# A minibinder against a Salmonella usher protein

A leucine in the loop at the very start of the target chain offered a hydrophobic handle beside a site built largely from β-strands. The target was a fimbria/pilus outer membrane usher protein from Salmonella enterica, possibly a single domain of it. Every structure and binding verdict here came from computation rather than experiment.

Target sequence: RLNDTIAIINAPYLEGAAVQGRPYLRTNAKGYAVFEALTPYRQNFISLDVSESESDVALLGNRKVTVPYRGAVVLVDFETETSKPFYFLARRADCEP

Starting binder, 63 residues: GSVRIYPMNDADFVEIAKDVYETLYGSAEGFSDDTDSIRDLFSEYKDVFADVLLEFLDEKAKQ

This is the structural model for those sequences.
Amino acid sequence: RLNDTIAIINAPYLEGAAVQGRPYLRTNAKGYAVFEALTPYRQNFISLDVSESESDVALLGNRKVTVPYRGAVVLVDFETETSKPFYFLARRADCEP
Amino acid sequence: GSVRIYPMNDADFVEIAKDVYETLYGSAEGFSDDTDSIRDLFSEYKDVFADVLLEFLDEKAKQ
């Protein structure tokens, strides 16, 4: 009844990325999602699709692989990067030469 | 990017569900630890479970 083998997605602040091709399972505002259908003892490809995401956060690599044992919780960390680097923020304030 | 694998026994998952219940209802009063209640909570509030589970695993990573 409880899911024995699940994935926790962490794609920091990447909101709206679809998990495993499931258009209704998307990362929240913090970039978190739960995927409850890992198959234990087999390769599981875990992917994010950002094509319908309106987030300004970039995804640096969209696929991970894991072979979990039964009862495991798998933390899947994706690398993300803000598209608004520090120098854009400085442009909105008076710059010092 | 990384993939890290953690054990999760039923007692830990019950504690996570209790934390989710507390987040939703403001206290643990009325929380039920029977399997059907926890399964229903997980199915309905996956978004809240994601938040609580990640915090739980972050704490385990610091041990």
């Amino acid at each position: 009844r409880l899911n024995d083998t699940i994935a926790i997605i962490n794609a920091p602040y990447l909101e709206g990325a679809a998990v495993q091709g499931r258009p209704y399972l998307r990362t929240n505002a913090k970039g978190y999602a739960v995927f409850e259908a890992l198959t234990p003892y087999r390769q599981n490809f875990i992917s994010l699709d950002v094509s319908e995401s309106e987030s300004d956060v970039a995804l640096l690599g969209n696929r991970k692989v894991t072979v979990p044992y039964r009862g495991a919780v798998v933390l899947v960390d994706f690398e993300t990067e803000t598209s608004k680097p520090f120098y854009f923020l400085a442009r909105r304030a008076d710059c010092e030469p | 990017g990384s993939v890290r694998i953690y054990p999760m026994n039923d007692a830990d998952f019950v504690e996570i569900a209790k934390d989710v219940y507390e987040t939703l209802y403001g206290s643990a009063e009325g929380f039920s630890d029977d399997t059907d209640s926890i399964r229903d909570l997980f199915s309905e509030y996956k978004d809240v479970f994601a938040d609580v589970l990640l915090e739980f695993l972050d704490e385990k990573a610091k041990q």

The binder's first strand paired with target Val73, Leu75 and Asp77. Its first helix touched target Leu2, and its third lay across Ile8, Tyr32 and Ala33. Each candidate mutated the incumbent, the best design so far, and was compared with it. Mutated residues below are always the binder's, and the partners they touch are the target's.

## The paired strand and the helices

The first candidate was Y6P/L53A. Tyr6 had shared backbone hydrogen bonding with Val73 and packed on Leu75, while Leu53 rested on Ile8. I'd call the pair a heavy loser in predicted binding, and no reliable complex emerged. Proline lacks the amide hydrogen used in strand pairing, and alanine probably fell short of Ile8.

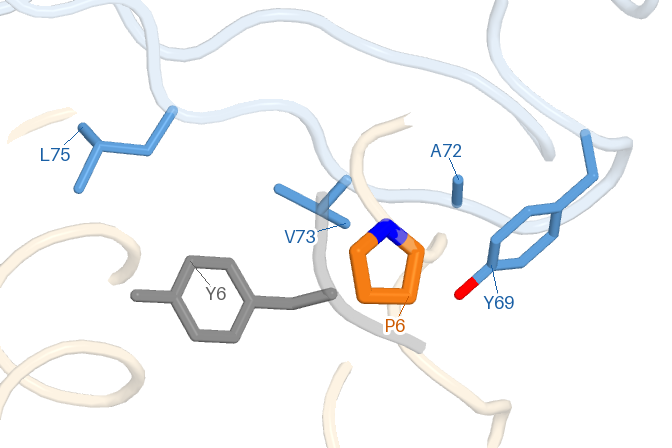
Y6P overlaid on the earlier pose near target Val73 and Leu75, with the old side chain gray, the new one orange and target residues blue. Each close-up shows one of several predicted models, with close polar atoms joined by dashes; the description keeps to bonds found in a majority of the models.

F13P/D51E changed Phe13, which touched Leu2, and Asp51, which hydrogen-bonded to Asn28 and formed a salt bridge with Lys30. Predicted affinity fell sharply, leaving the binder's position uncertain. Glutamate kept the charge, so I suspected the helix-breaking proline more.

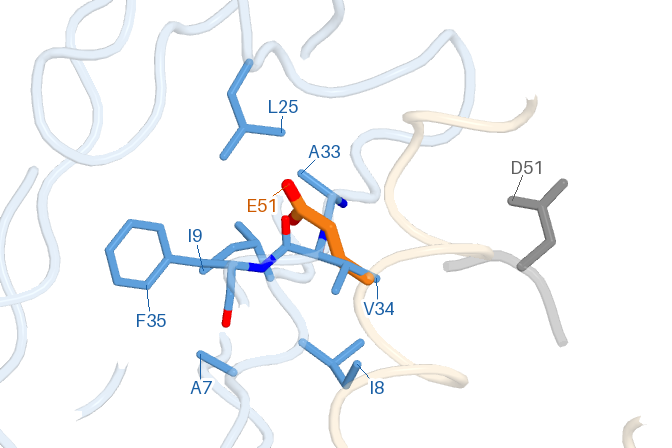
D51E overlaid on the earlier pose, with target Ile8, Ala33 and Val34.

## Around target Leu2

In D10E/T35E, Asp10 had leaned on Leu2 and Thr35 had no steady partner. Modelled binding came out stronger, and this became the incumbent. Glu10 stayed on Leu2, while Glu35 packed on Arg1 and Leu2 and hydrogen-bonded to the Arg1 backbone. Longer side chains probably enclosed this loop better, offsetting the loss of binder Lys46's salt bridge with target Glu36.

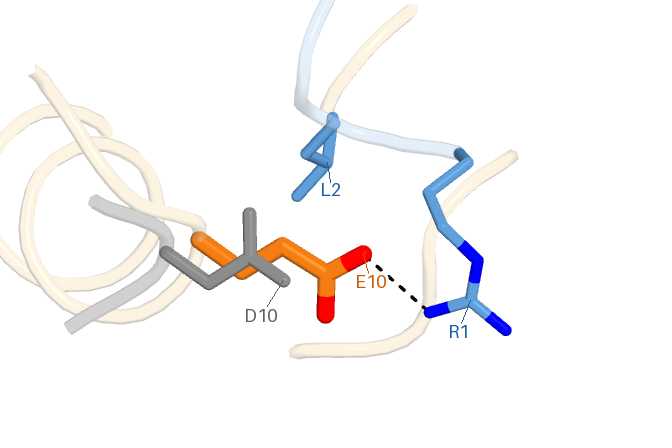
D10E beside target Arg1 and Leu2.

F13G/F42E replaced Phe13, now against Leu2, Ile6 and Val73, and Phe42, which only grazed Glu36. The computed verdict was strongly unfavorable, with no dependable pose. Removing both rings may have weakened the binder's own core as well as its hydrophobic face.

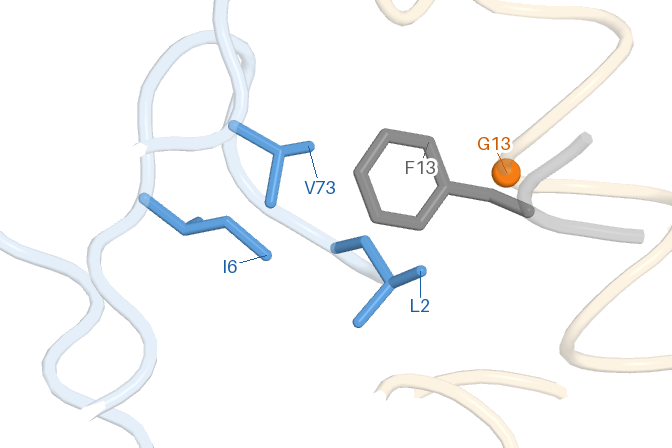
F13G with target Leu2, Ile6 and Val73.

## Target Asp77 and the third helix

S2H/L53I altered Ser2, which bonded to Asp77 through both backbone and side chain, and Leu53, now on Ile8 and Val73. The change hurt predicted binding. His2 kept only the backbone bond, and Ile53 reached only Ile8. Either loss could have mattered, as could binder Phe13 slipping off target Ile6 and Val73.

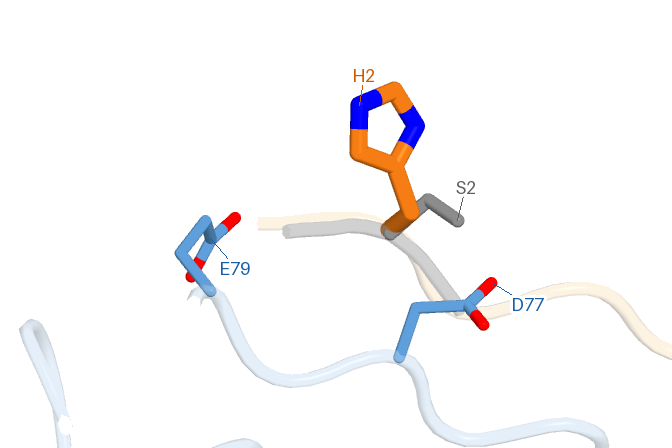
S2H near target Asp77 and Glu79.

S2R/F13R put arginines in place of Ser2, at Asp77, and Phe13, on the Leu2, Ile6 and Val73 patch. It appeared severely detrimental in the model, which could not place the binder with confidence. Arginine might suit an aspartate, but a charge on that hydrophobic patch was probably costly.

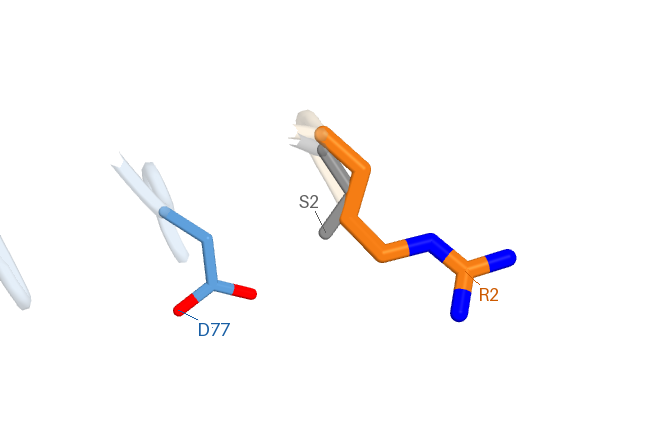
S2R beside target Asp77.

P7M/D51Q exchanged Pro7, which brushed Tyr69, and Asp51, the partner of Asn28 and Lys30. I'd call it a loser by a wide predicted margin. Met7 packed on Tyr69, and Gln51 lay on Tyr32 and hydrogen-bonded to Lys30. However, the salt bridge and Asn28 bond were gone, and binder Glu35 no longer packed on target Arg1 and Leu2. Those losses probably outweighed the gains.

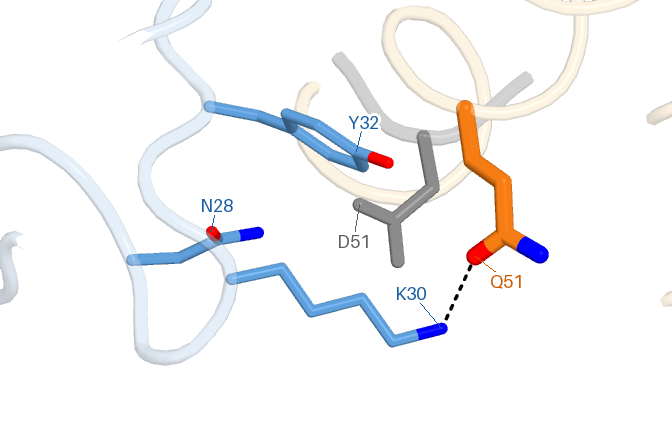
D51Q among target Asn28, Lys30 and Tyr32.

## The face from target Tyr32 to Glu36

In R39K/A50I, Arg39 had contacted the Arg1 backbone, Leu2 and Asp4, while Ala50 sat on Tyr32 and Ala33. Predicted affinity went up, and both mutations were carried forward. Lys39 gave up the Asp4 salt bridge but kept the other contacts, and Ile50 extended onto Val34. Fuller coverage of this hydrophobic surface seemed the likelier cause, although neither mutation was tested alone.

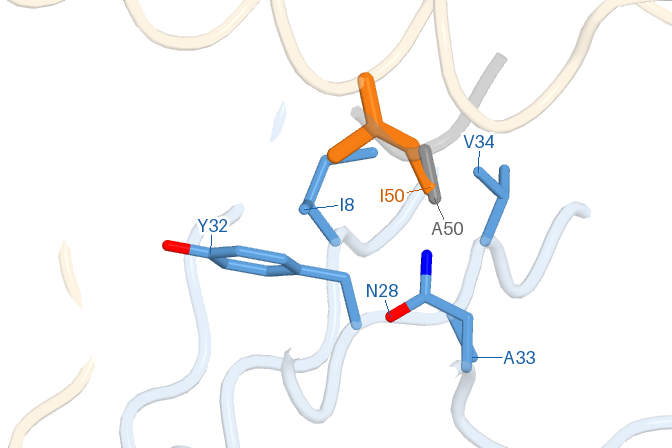
A50I against target Tyr32, Ala33 and Val34.

F49R/L57I replaced Phe49, which lay on Val34, and Leu57, which hardly reached Val73. Computed binding came out stronger, making this the incumbent. Arg49 formed a salt bridge with Glu36, and Ile57 settled against Ile8, Val73 and Leu75. A complementary charge and a better-fitting branched side chain could each have contributed.

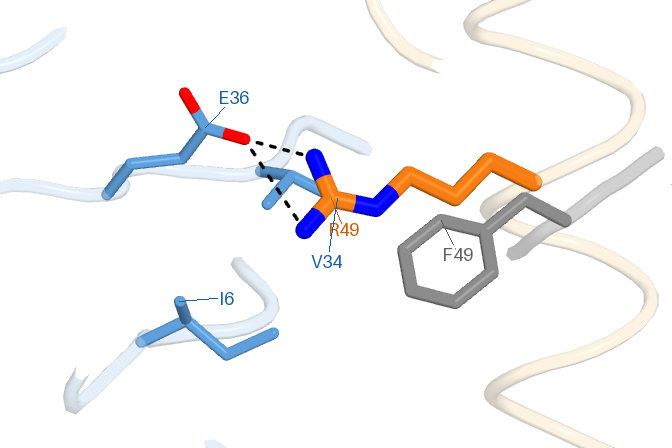
F49R with target Ile6, Val34 and Glu36.

N9S/D47H changed Asn9, in marginal contact with Asn3, and Asp47, which packed against and hydrogen-bonded to Asn28. The prediction was strongly unfavorable and gave no trustworthy pose. A histidine ring may have fitted poorly where the short carboxylate had accepted a hydrogen bond.

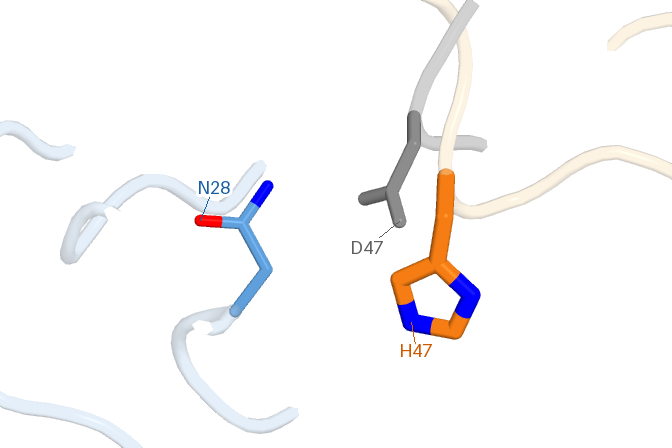
D47H overlaid on the earlier pose beside target Asn28.

## Target Tyr69, Val73 and their neighbors

In I5Q/K39R, Ile5 had packed on Tyr69 and Val74, and Lys39 by now had no steady contact. The change badly hurt predicted binding. Gln5 kept that packing, added Pro68, and hydrogen-bonded to the backbone of Val67 and Tyr69, while Arg39 merely skimmed Arg1 and Leu2. The contacts alone did not explain the drop.

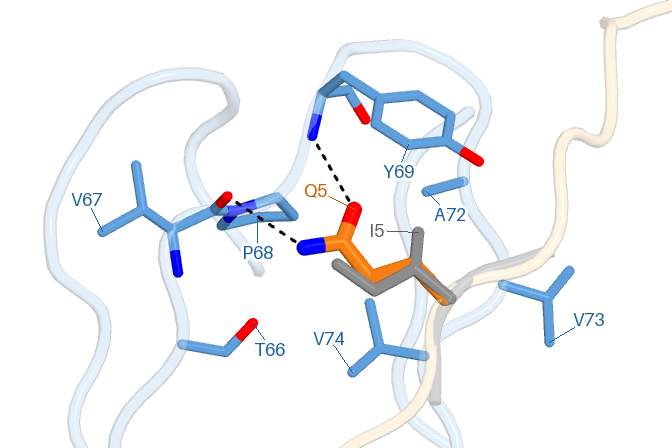
I5Q among target Val67, Pro68, Tyr69 and Val74.

M8I/F13M altered Met8, which lay on Val73 and bonded through its backbone to Asn3, and Phe13, then on Leu2 and Asn3. It appeared inconsequential for predicted binding, so the incumbent stayed. Ile8 of the binder made a backbone bond to Gly71 and packed on Gly71, Ala72 and Val73, while Met13 moved to Ile6. These hydrophobic replacements seemingly traded one set of contacts for an equivalent one.

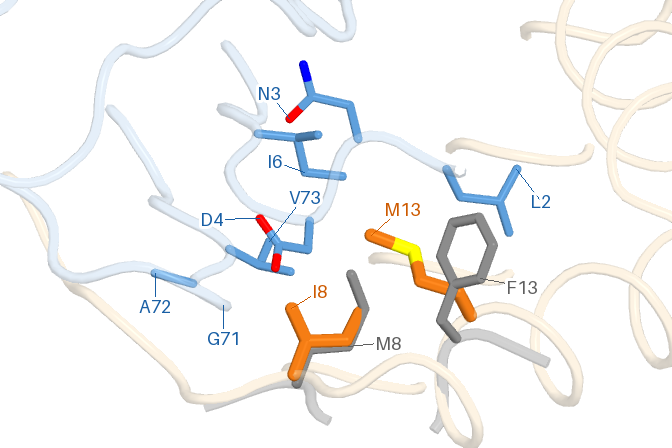
M8I/F13M with target Leu2, Asn3, Ile6, Gly71, Ala72 and Val73.

I5Q/S43K again replaced the isoleucine on Tyr69 and Val74, along with Ser43, which had no lasting contact. I'd call it a heavy predicted loser. Gln5 made the same contacts as before, and Lys43 found no partner. Two such results pointed toward I5Q. Burying a polar amide may have cost more than its hydrogen bonds repaid, and glutamine favors strands less than isoleucine does.

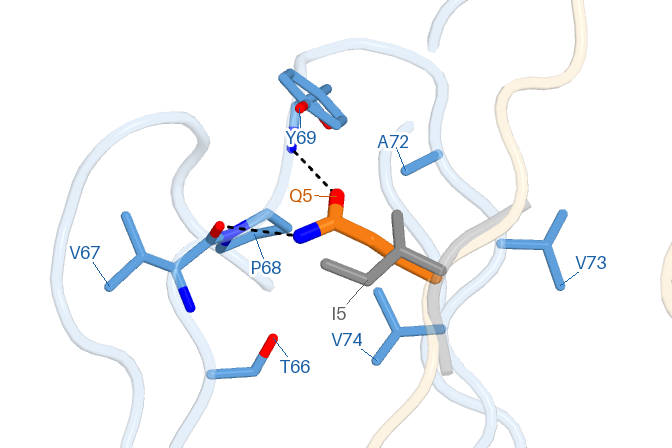
I5Q with target Val67, Pro68, Tyr69 and Val74.

## Along the target strand from Val73 to Asp77

R4W/E35V replaced Arg4, which paired with the Leu75 backbone and formed a salt bridge with Asp77, and Glu35, which touched Leu2. Predicted affinity dropped steeply, and no convincing complex formed. Tryptophan could not supply the charge, and valine was probably too short for Leu2.

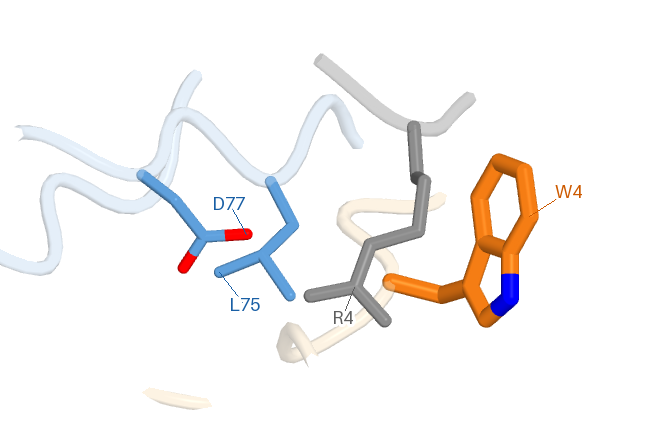
R4W overlaid on the earlier pose near target Leu75 and Asp77.

M8H/E35T changed Met8, on Val73 and Asn3, and returned Glu35, on Leu2, to threonine. Modelled binding came out far weaker, without a credible pose. Since the starting design docked with Thr35, I suspected the polar histidine against Val73, though the reversion may have added to the loss.

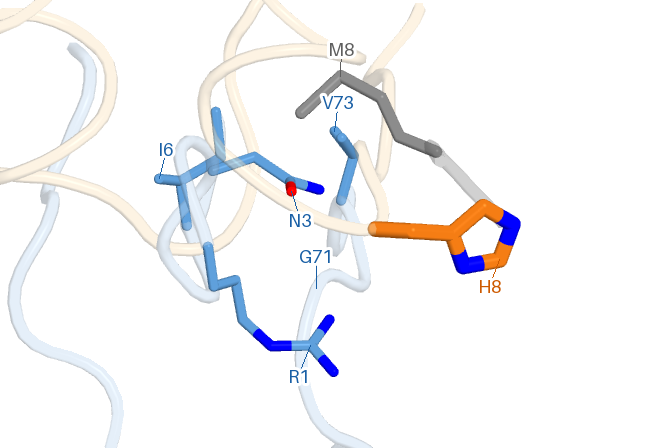
M8H overlaid on the earlier pose near target Asn3, Ile6 and Val73.

Y6G/P7A altered Tyr6, backbone-paired with Val73, and Pro7, at the fringe of Tyr69. The computed call was strongly unfavorable, and the docking was unresolved. Both substitutions add backbone freedom, which plausibly loosened the pairing strand.

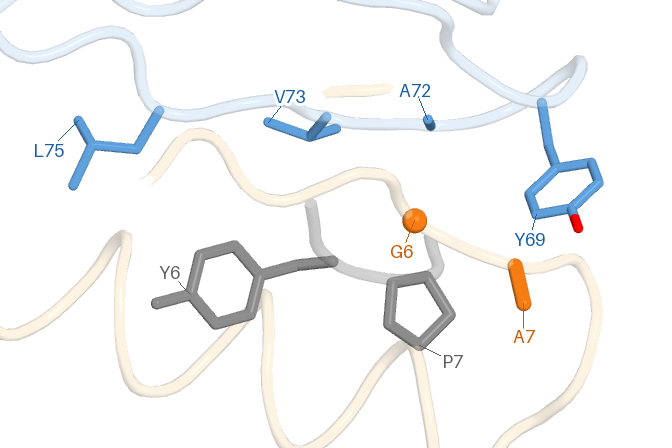
Y6G/P7A with target Tyr69, Ala72, Val73 and Leu75.

Y6N/F13L changed the same tyrosine at Val73, together with Phe13 on Leu2 and Asn3. It greatly hurt predicted binding and yielded no reliable pose. Leucine kept position 13 hydrophobic, as the tolerated methionine had. I therefore suspected asparagine, which, like proline and glycine, is a poor strand former.

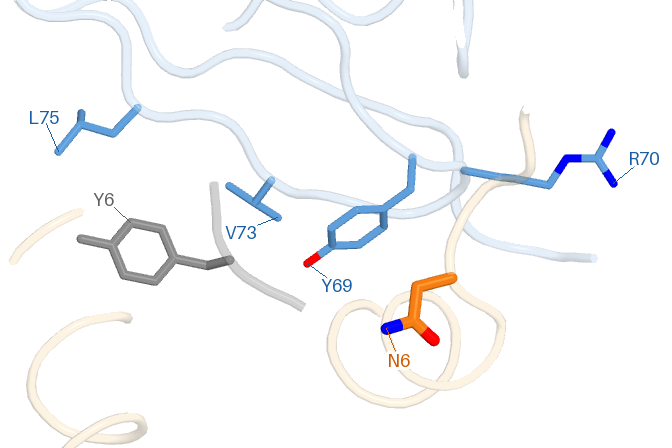
Y6N overlaid on the earlier pose near target Tyr69, Val73 and Leu75.

## The whole interface

The best design carried D10E/T35E, R39K/A50I and F49R/L57I. Its predicted binding was far better than the starting design's, and its interface was modelled with confidence.

Final binder: GSVRIYPMNEADFVEIAKDVYETLYGSAEGFSDDEDSIKDLFSEYKDVRIDVLLEFIDEKAKQ

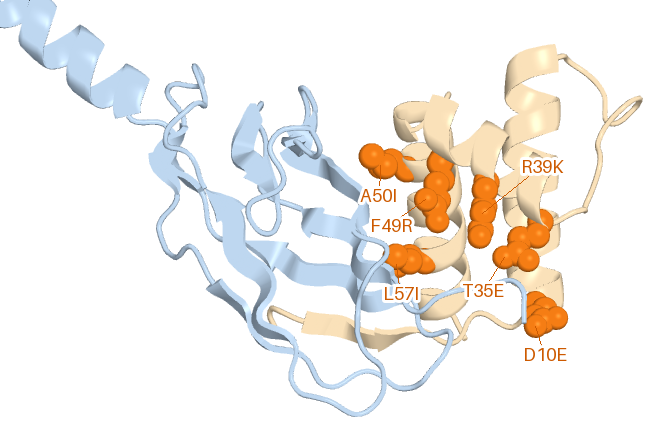
The final complex, with the target pale blue, the binder pale orange and side chains that differ from the start as orange spheres.

Because mutations came in pairs, preferences at single positions remained inferences. The predictions favored a binder strand paired through positions 2, 4 and 6 with target Asp77, Leu75 and Val73. That strand did best with arginine at 4 for Asp77, a hydrophobic residue at 5 for Tyr69 and Val74, and tyrosine at 6. Binder positions 8 and 13 suited sizeable hydrophobic side chains, and glutamates at 10 and 35 reached target Leu2.

On the third helix, the models favored isoleucines at 50 and 57 and leucine at 53, together covering target Ile8, Tyr32, Val34, Val73 and Leu75. Around these they favored Asp47 for target Asn28, Arg49 for target Glu36, and retaining Asp51. They argued against poor strand formers at binder position 6, against proline, glycine or arginine at 13, and against polar replacements at 5 and 8, even where those added hydrogen bonds.